# Binder mutations at the interface with ABC-three component system middle component 7

The target was ABC-three component system middle component 7 from Gammaproteobacteria.

Target sequence: MITPTKSTPLKDSILFKMISILEKDFSKCTVHELYEMTKNDFSIVDDFLLSLDVLYILNLIEFNSDEETITKC

Starting minibinder sequence: QKEVEFKIEEDDDGNIHFIIEALDSSSPSDSRGAKLLIILAADLGAESIEISKNRLNITFSSDTYEEIMRELGSARRFELVMLLIEKLYIKLQ

This is the structural model for those sequences.
Amino acid sequence: MITPTKSTPLKDSILFKMISILEKDFSKCTVHELYEMTKNDFSIVDDFLLSLDVLYILNLIEFNSDEETITKC
Amino acid sequence: QKEVEFKIEEDDDGNIHFIIEALDSSSPSDSRGAKLLIILAADLGAESIEISKNRLNITFSSDTYEEIMRELGSARRFELVMLLIEKLYIKLQ
Repeated sequence: MITPTKSTPLKDSILFKMISILEKDFSKCTVHELYEMTKNDFSIVDDFLLSLDVLYILNLIEFNSDEETITKC
Repeated sequence: QKEVEFKIEEDDDGNIHFIIEALDSSSPSDSRGAKLLIILAADLGAESIEISKNRLNITFSSDTYEEIMRELGSARRFELVMLLIEKLYIKLQ
């Protein structure tokens, strides 16, 4: 059994940060552009990157490494 | 391909259980979708996460569940959450 301890507000959770990214008006943009659009919702860049990784795993975004771009699916 | 049953149940105390059961003796905690669900649930403040041989039971207190629903608060955010749940459900299949 795992008994997690929650001390972070819900708006700072990964789920709500993922929602914050998906709410932005983009179809394709660079990772840098997306971060600039969302940086008020993230206190550290690591949380932004984790949120993108989960969205990618769920096939909600696509990443082009050559262009460093994200496409909303 | 894994065979799992996914259920959401409210207990007598009002706590919400997200239950994943493996129908074929494989551990549901080994699936990519289950691992993701555990990470997201822990981050949202799940009261407990119980892992057994063929069952994963994620429990939210009624207070935490109500807070999550309050924070959603809009049809746009609700639609995004439903999309996320749908994608997660696909990963559990």

All structures and changes in binding were predicted computationally, and none was confirmed by measurement.

## Strand 3 and helices 1 and 2

The binder variant S48P+E71D was predicted to destabilize the complex. S48 had grazed target M1, I2 and P4, while E71 lay against target L10 and F16. The variant's placement was uncertain, but proline may have distorted strand 3, and the shorter aspartate may have lost reach.

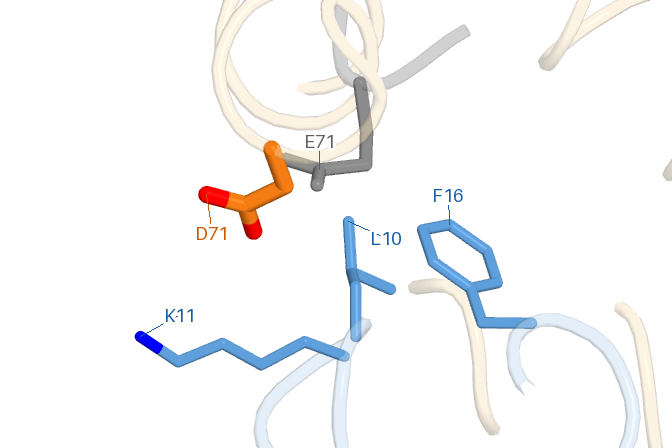
E71D near target L10, K11 and F16, with the old side chain gray, the new one orange and target residues blue. Only one of the repeated predictions is pictured each time, with dashes for its possible hydrogen bonds; the text goes by what most predictions agree on, which may be fewer bonds.

With D43N+L44Y, the modelled interface deteriorated and no reliable pose emerged. D43 had hydrogen-bonded to target K6 through its backbone and also to the backbone of target I14. L44 had contacted target L15 and F16, where tyrosine may have been too bulky.

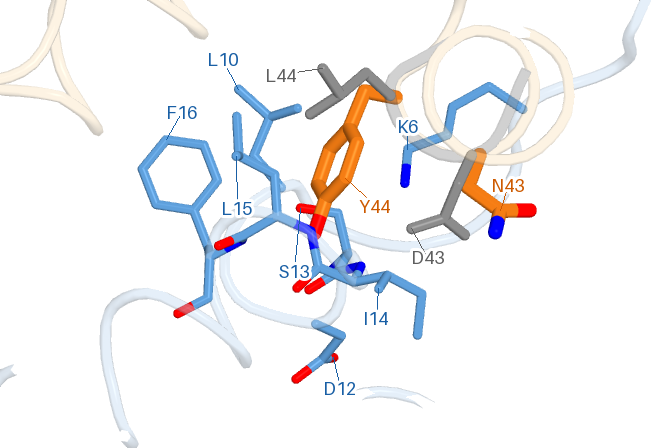
D43N+L44Y laid onto the parent's pose, near target K6, S13, I14, L15 and F16.

## Helix 3 and its neighbours

A42Q+R77K was predicted to weaken binding, leaving the binder's position unclear. A42 had rested on target P4, perhaps with little room for glutamine. R77 had contacted target I19 and formed a salt bridge with target E23; lysine retained the charge but offered fewer hydrogen-bond donors.

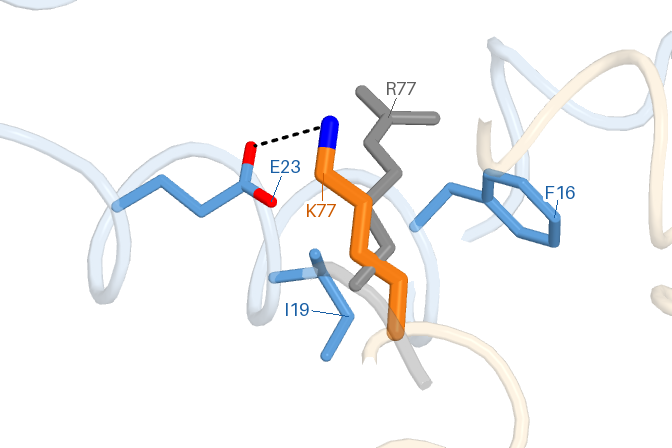
R77K near target F16, I19 and E23.

R77K+K91R was predicted to destabilize the complex and yielded no dependable pose. K91 had only brushed target I57 and N59. The shared R77K mutation suggested a preference for arginine beside target E23, although it was never tested alone.

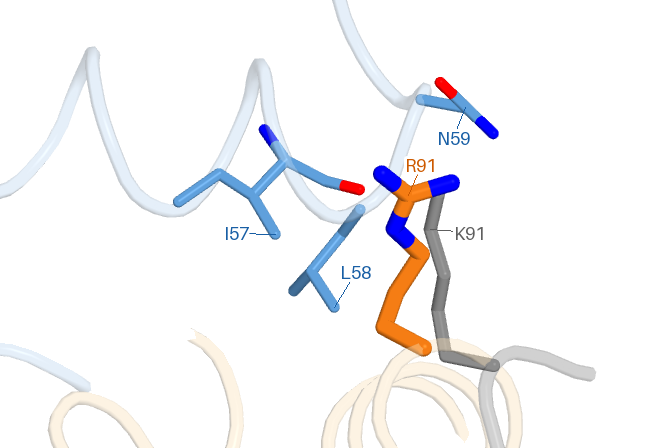
K91R near target I57, L58 and N59.

## Helix 1 at positions 43 and 44

The modelled interface deteriorated with D43E+L44P, and the binder could not be placed reliably. Glutamate lengthened the side chain beside target S13 and I14. Proline, which lacks a backbone hydrogen-bond donor, may have bent helix 1 where it met target L15 and F16.

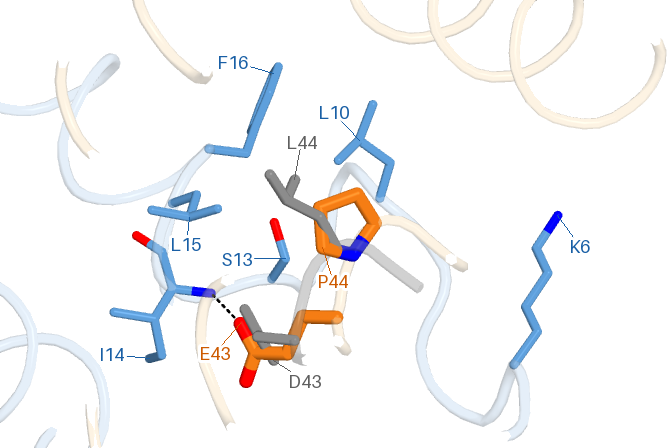
D43E+L44P near target K6, S13, I14, L15 and F16.

Binding was predicted to weaken with D43Y+E67M, whose pose was uncertain. The mutations put a large ring beside target S13 and I14 and removed an acidic group beside target L10. Crowding by tyrosine was one possible cause.

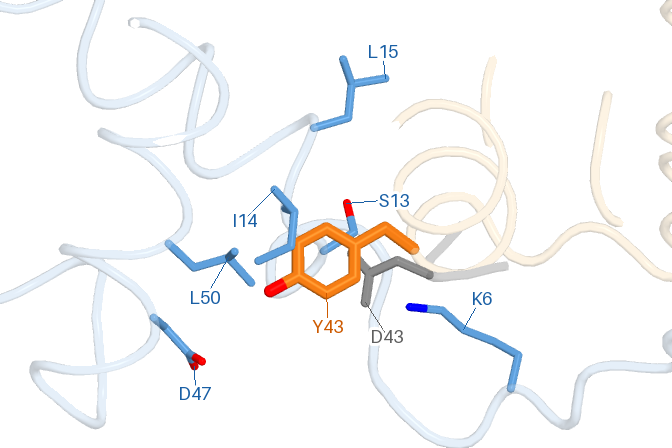
D43Y laid onto the parent's pose, near target K6, S13, I14 and L15.

L44I+R77N was predicted to destabilize the complex, with no well-defined arrangement. Asparagine could not reproduce the salt bridge from R77 to target E23, and isoleucine's branching near the backbone may have fitted less well against target L15 and F16.

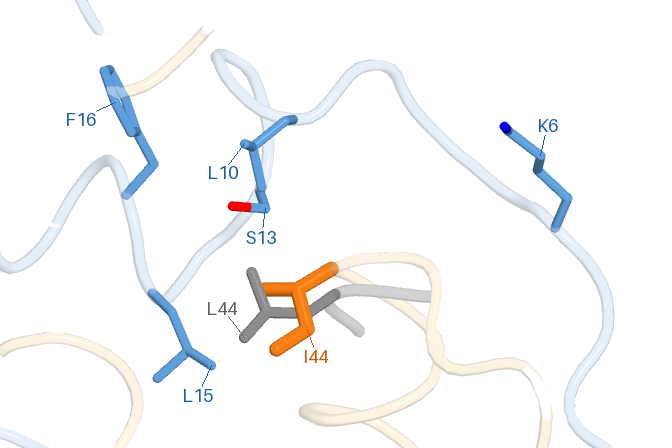
L44I near target L10, L15 and F16.

## The nonpolar faces of helices 1 and 3

For L80R+K91V, the modelled interface deteriorated and the pose was unresolved. L80 had sat loosely beside target I19, L22 and E23. Despite the nearby glutamate, arginine may have been poorly suited to this largely nonpolar patch, while valine shortened the reach toward target I57.

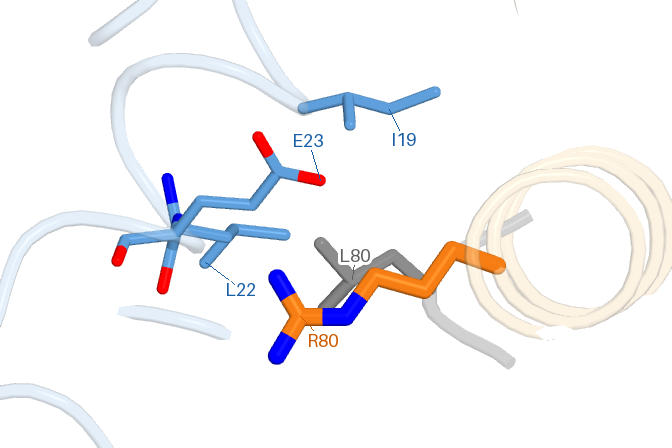
L80R near target I19, L22 and E23.

L44D+L83E was predicted to weaken binding and gave no trustworthy placement. L44 had covered target L15 and F16, and L83 had met target L60. Burying carboxylates against these nonpolar residues would probably have been costly.

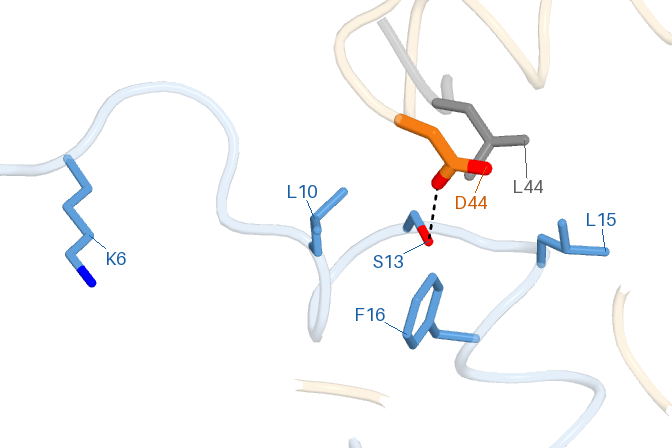
L44D near target L10, L15 and F16.

L40F+L80I was predicted to stabilize the complex greatly and became the parent sequence. Position 40 exchanged its contact with target I14 for target L15 and M18, and I80 settled against target I19, L22 and E23, which leucine had only skimmed.

Binder I38, L44 and S48 gained contacts with target I2, L10 and M1, respectively, while D43 lost its contact and hydrogen bond with target I14, and L44 left target F16. Closer nonpolar packing probably outweighed these losses, though neither mutation could be credited alone.

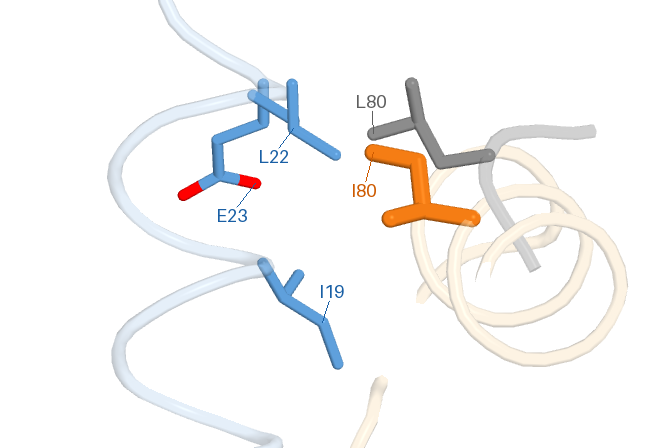
L80I near target I19, L22 and E23.

The modelled interface improved with A42G+L84I, which was carried forward as the parent sequence. I84 kept leucine's contacts with target L15 and M18 and added target L22. Position 42 remained in only marginal contact with target P4, T5 and K6, but binder I38, A41 and I49 all gained contact with P4. Glycine may have allowed a closer approach, although its effect was not isolated.

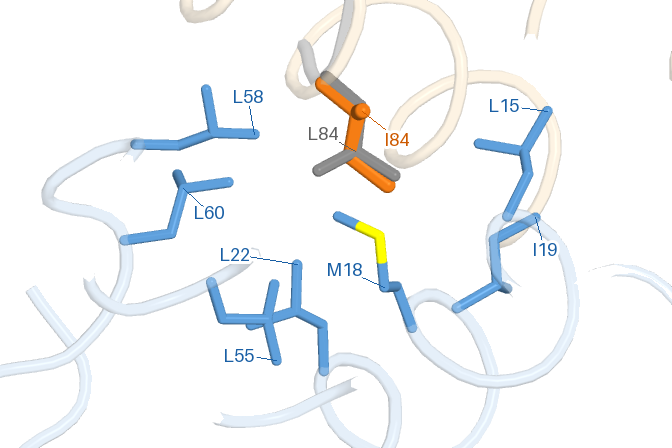
L84I near target L15, M18, I19 and L22.

## The margins of the interface

E50K+L83F was predicted to destabilize the complex. K50 still touched target M1 and F83 still touched target L60, but binder R76 lost its contact and backbone hydrogen bond with target E23. The larger ring may have shifted helix 3, though the charge reversal could also have contributed.

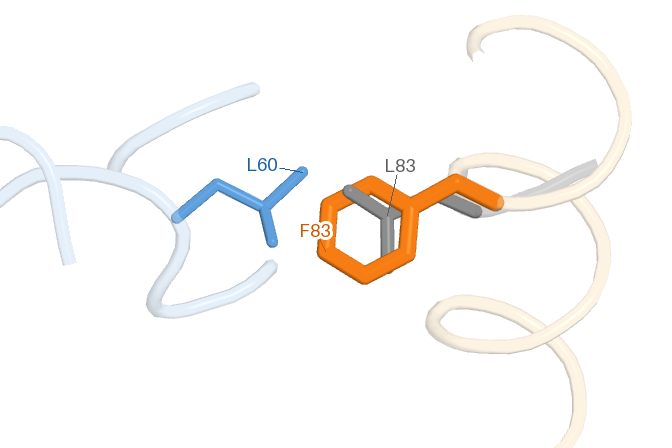
L83F beside target L60.

D43V+I49V left predicted binding essentially unchanged, and the parent sequence was retained. The backbone hydrogen bonds from position 43 to target K6 and position 49 to target I2 both survived. V43 and binder L72 gained contact with target L10, perhaps offsetting the packing lost between position 49 and target I2 and between binder A41 and target P4. Aspartate therefore appeared dispensable in this background.

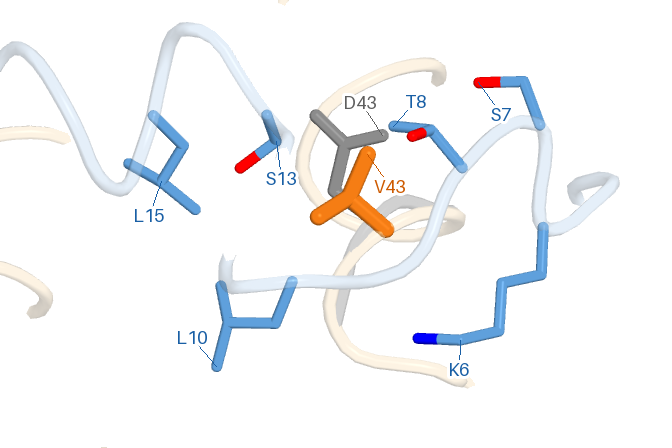
D43V near target K6, L10, S13 and L15.

With A41V+E47A, the modelled interface neither improved nor deteriorated appreciably, so the variant was not kept. V41 lost alanine's contact with target P4, position 47 remained peripheral, and binder I49 stopped packing against target I2. New contacts from binder F40 to target I14 and V54, and a hydrogen bond from binder D43 to the backbone of target S7, may have compensated.

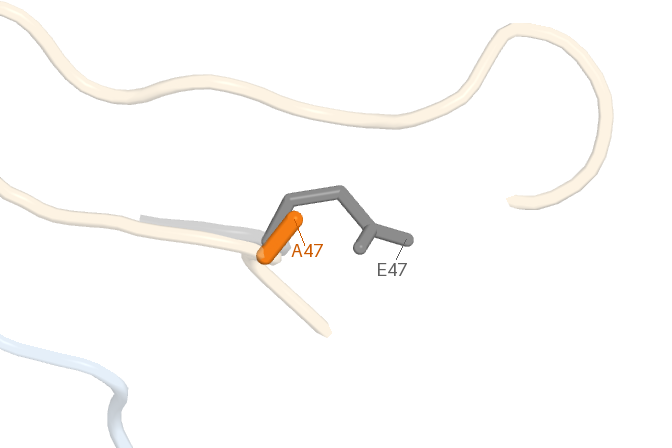
E47A, with no target residue close enough to be drawn.

F40M+G42R was predicted to weaken binding greatly. M40 still reached target L15 and M18, but R42 made no persistent target contact. Binder I38 and A41 lost target P4, and D43 lost its backbone hydrogen bond to target K6. Arginine may have pushed this loop away, although the loss of the aromatic ring could also have mattered.

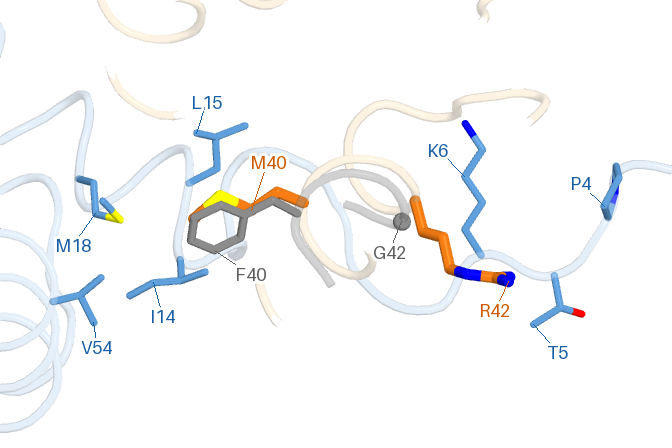
F40M+G42R near target P4, T5, K6, L15 and M18.

R76K+L83F was predicted to destabilize the complex. K76 preserved the hydrogen bond to the backbone of target E23 and no longer placed a like charge close to target K72. F83 remained on target L60, and binder A41 lost target P4. These contacts did not clearly explain the result, but L83F had also appeared in an earlier unfavorable variant.

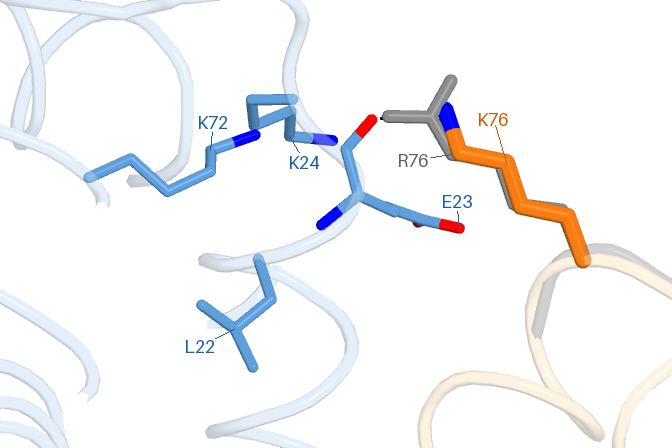
R76K near target L22, E23, K24 and K72.

## What the target wants from a binder

The best design, L40F+A42G+L80I+L84I, was predicted to bind far more strongly than the starting sequence, with a confidently modelled interface.

Final sequence: QKEVEFKIEEDDDGNIHFIIEALDSSSPSDSRGAKLLIIFAGDLGAESIEISKNRLNITFSSDTYEEIMRELGSARRFEIVMLIIEKLYIKLQ

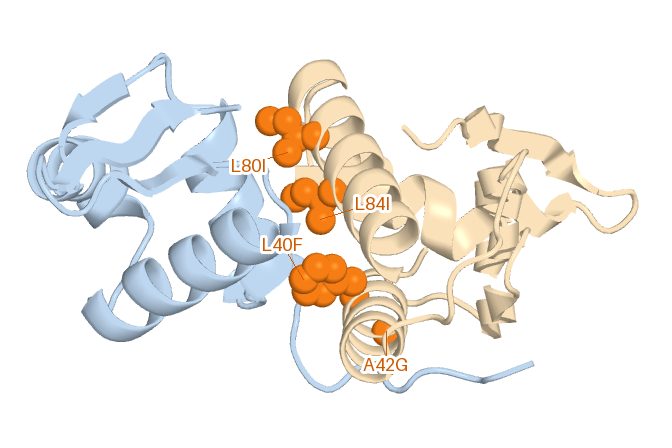
The final complex, with the target pale blue, the binder pale orange and the side chains that differ from the start as orange spheres.

The predictions favored nonpolar coverage of target L15, M18, I19 and L22 by binder F40, L44, I80, V81 and I84, with L83 against target L60. Around target E23, they favored keeping the R77 salt bridge and the hydrogen bond from R76 to the target backbone.

At the target's N-terminal loop, the favored arrangement combined glycine at binder position 42, packing of binder I38, A41 and I49 on target P4, and backbone hydrogen bonds from positions 43 and 49, which together tolerated valine.

Because mutations were tested in pairs, individual liabilities remained inferences. The predictions argued against long side chains at binder position 42, charges at 44, 80 or 83, phenylalanine at 83, replacement of L44 or R77, and proline at 44 or 48.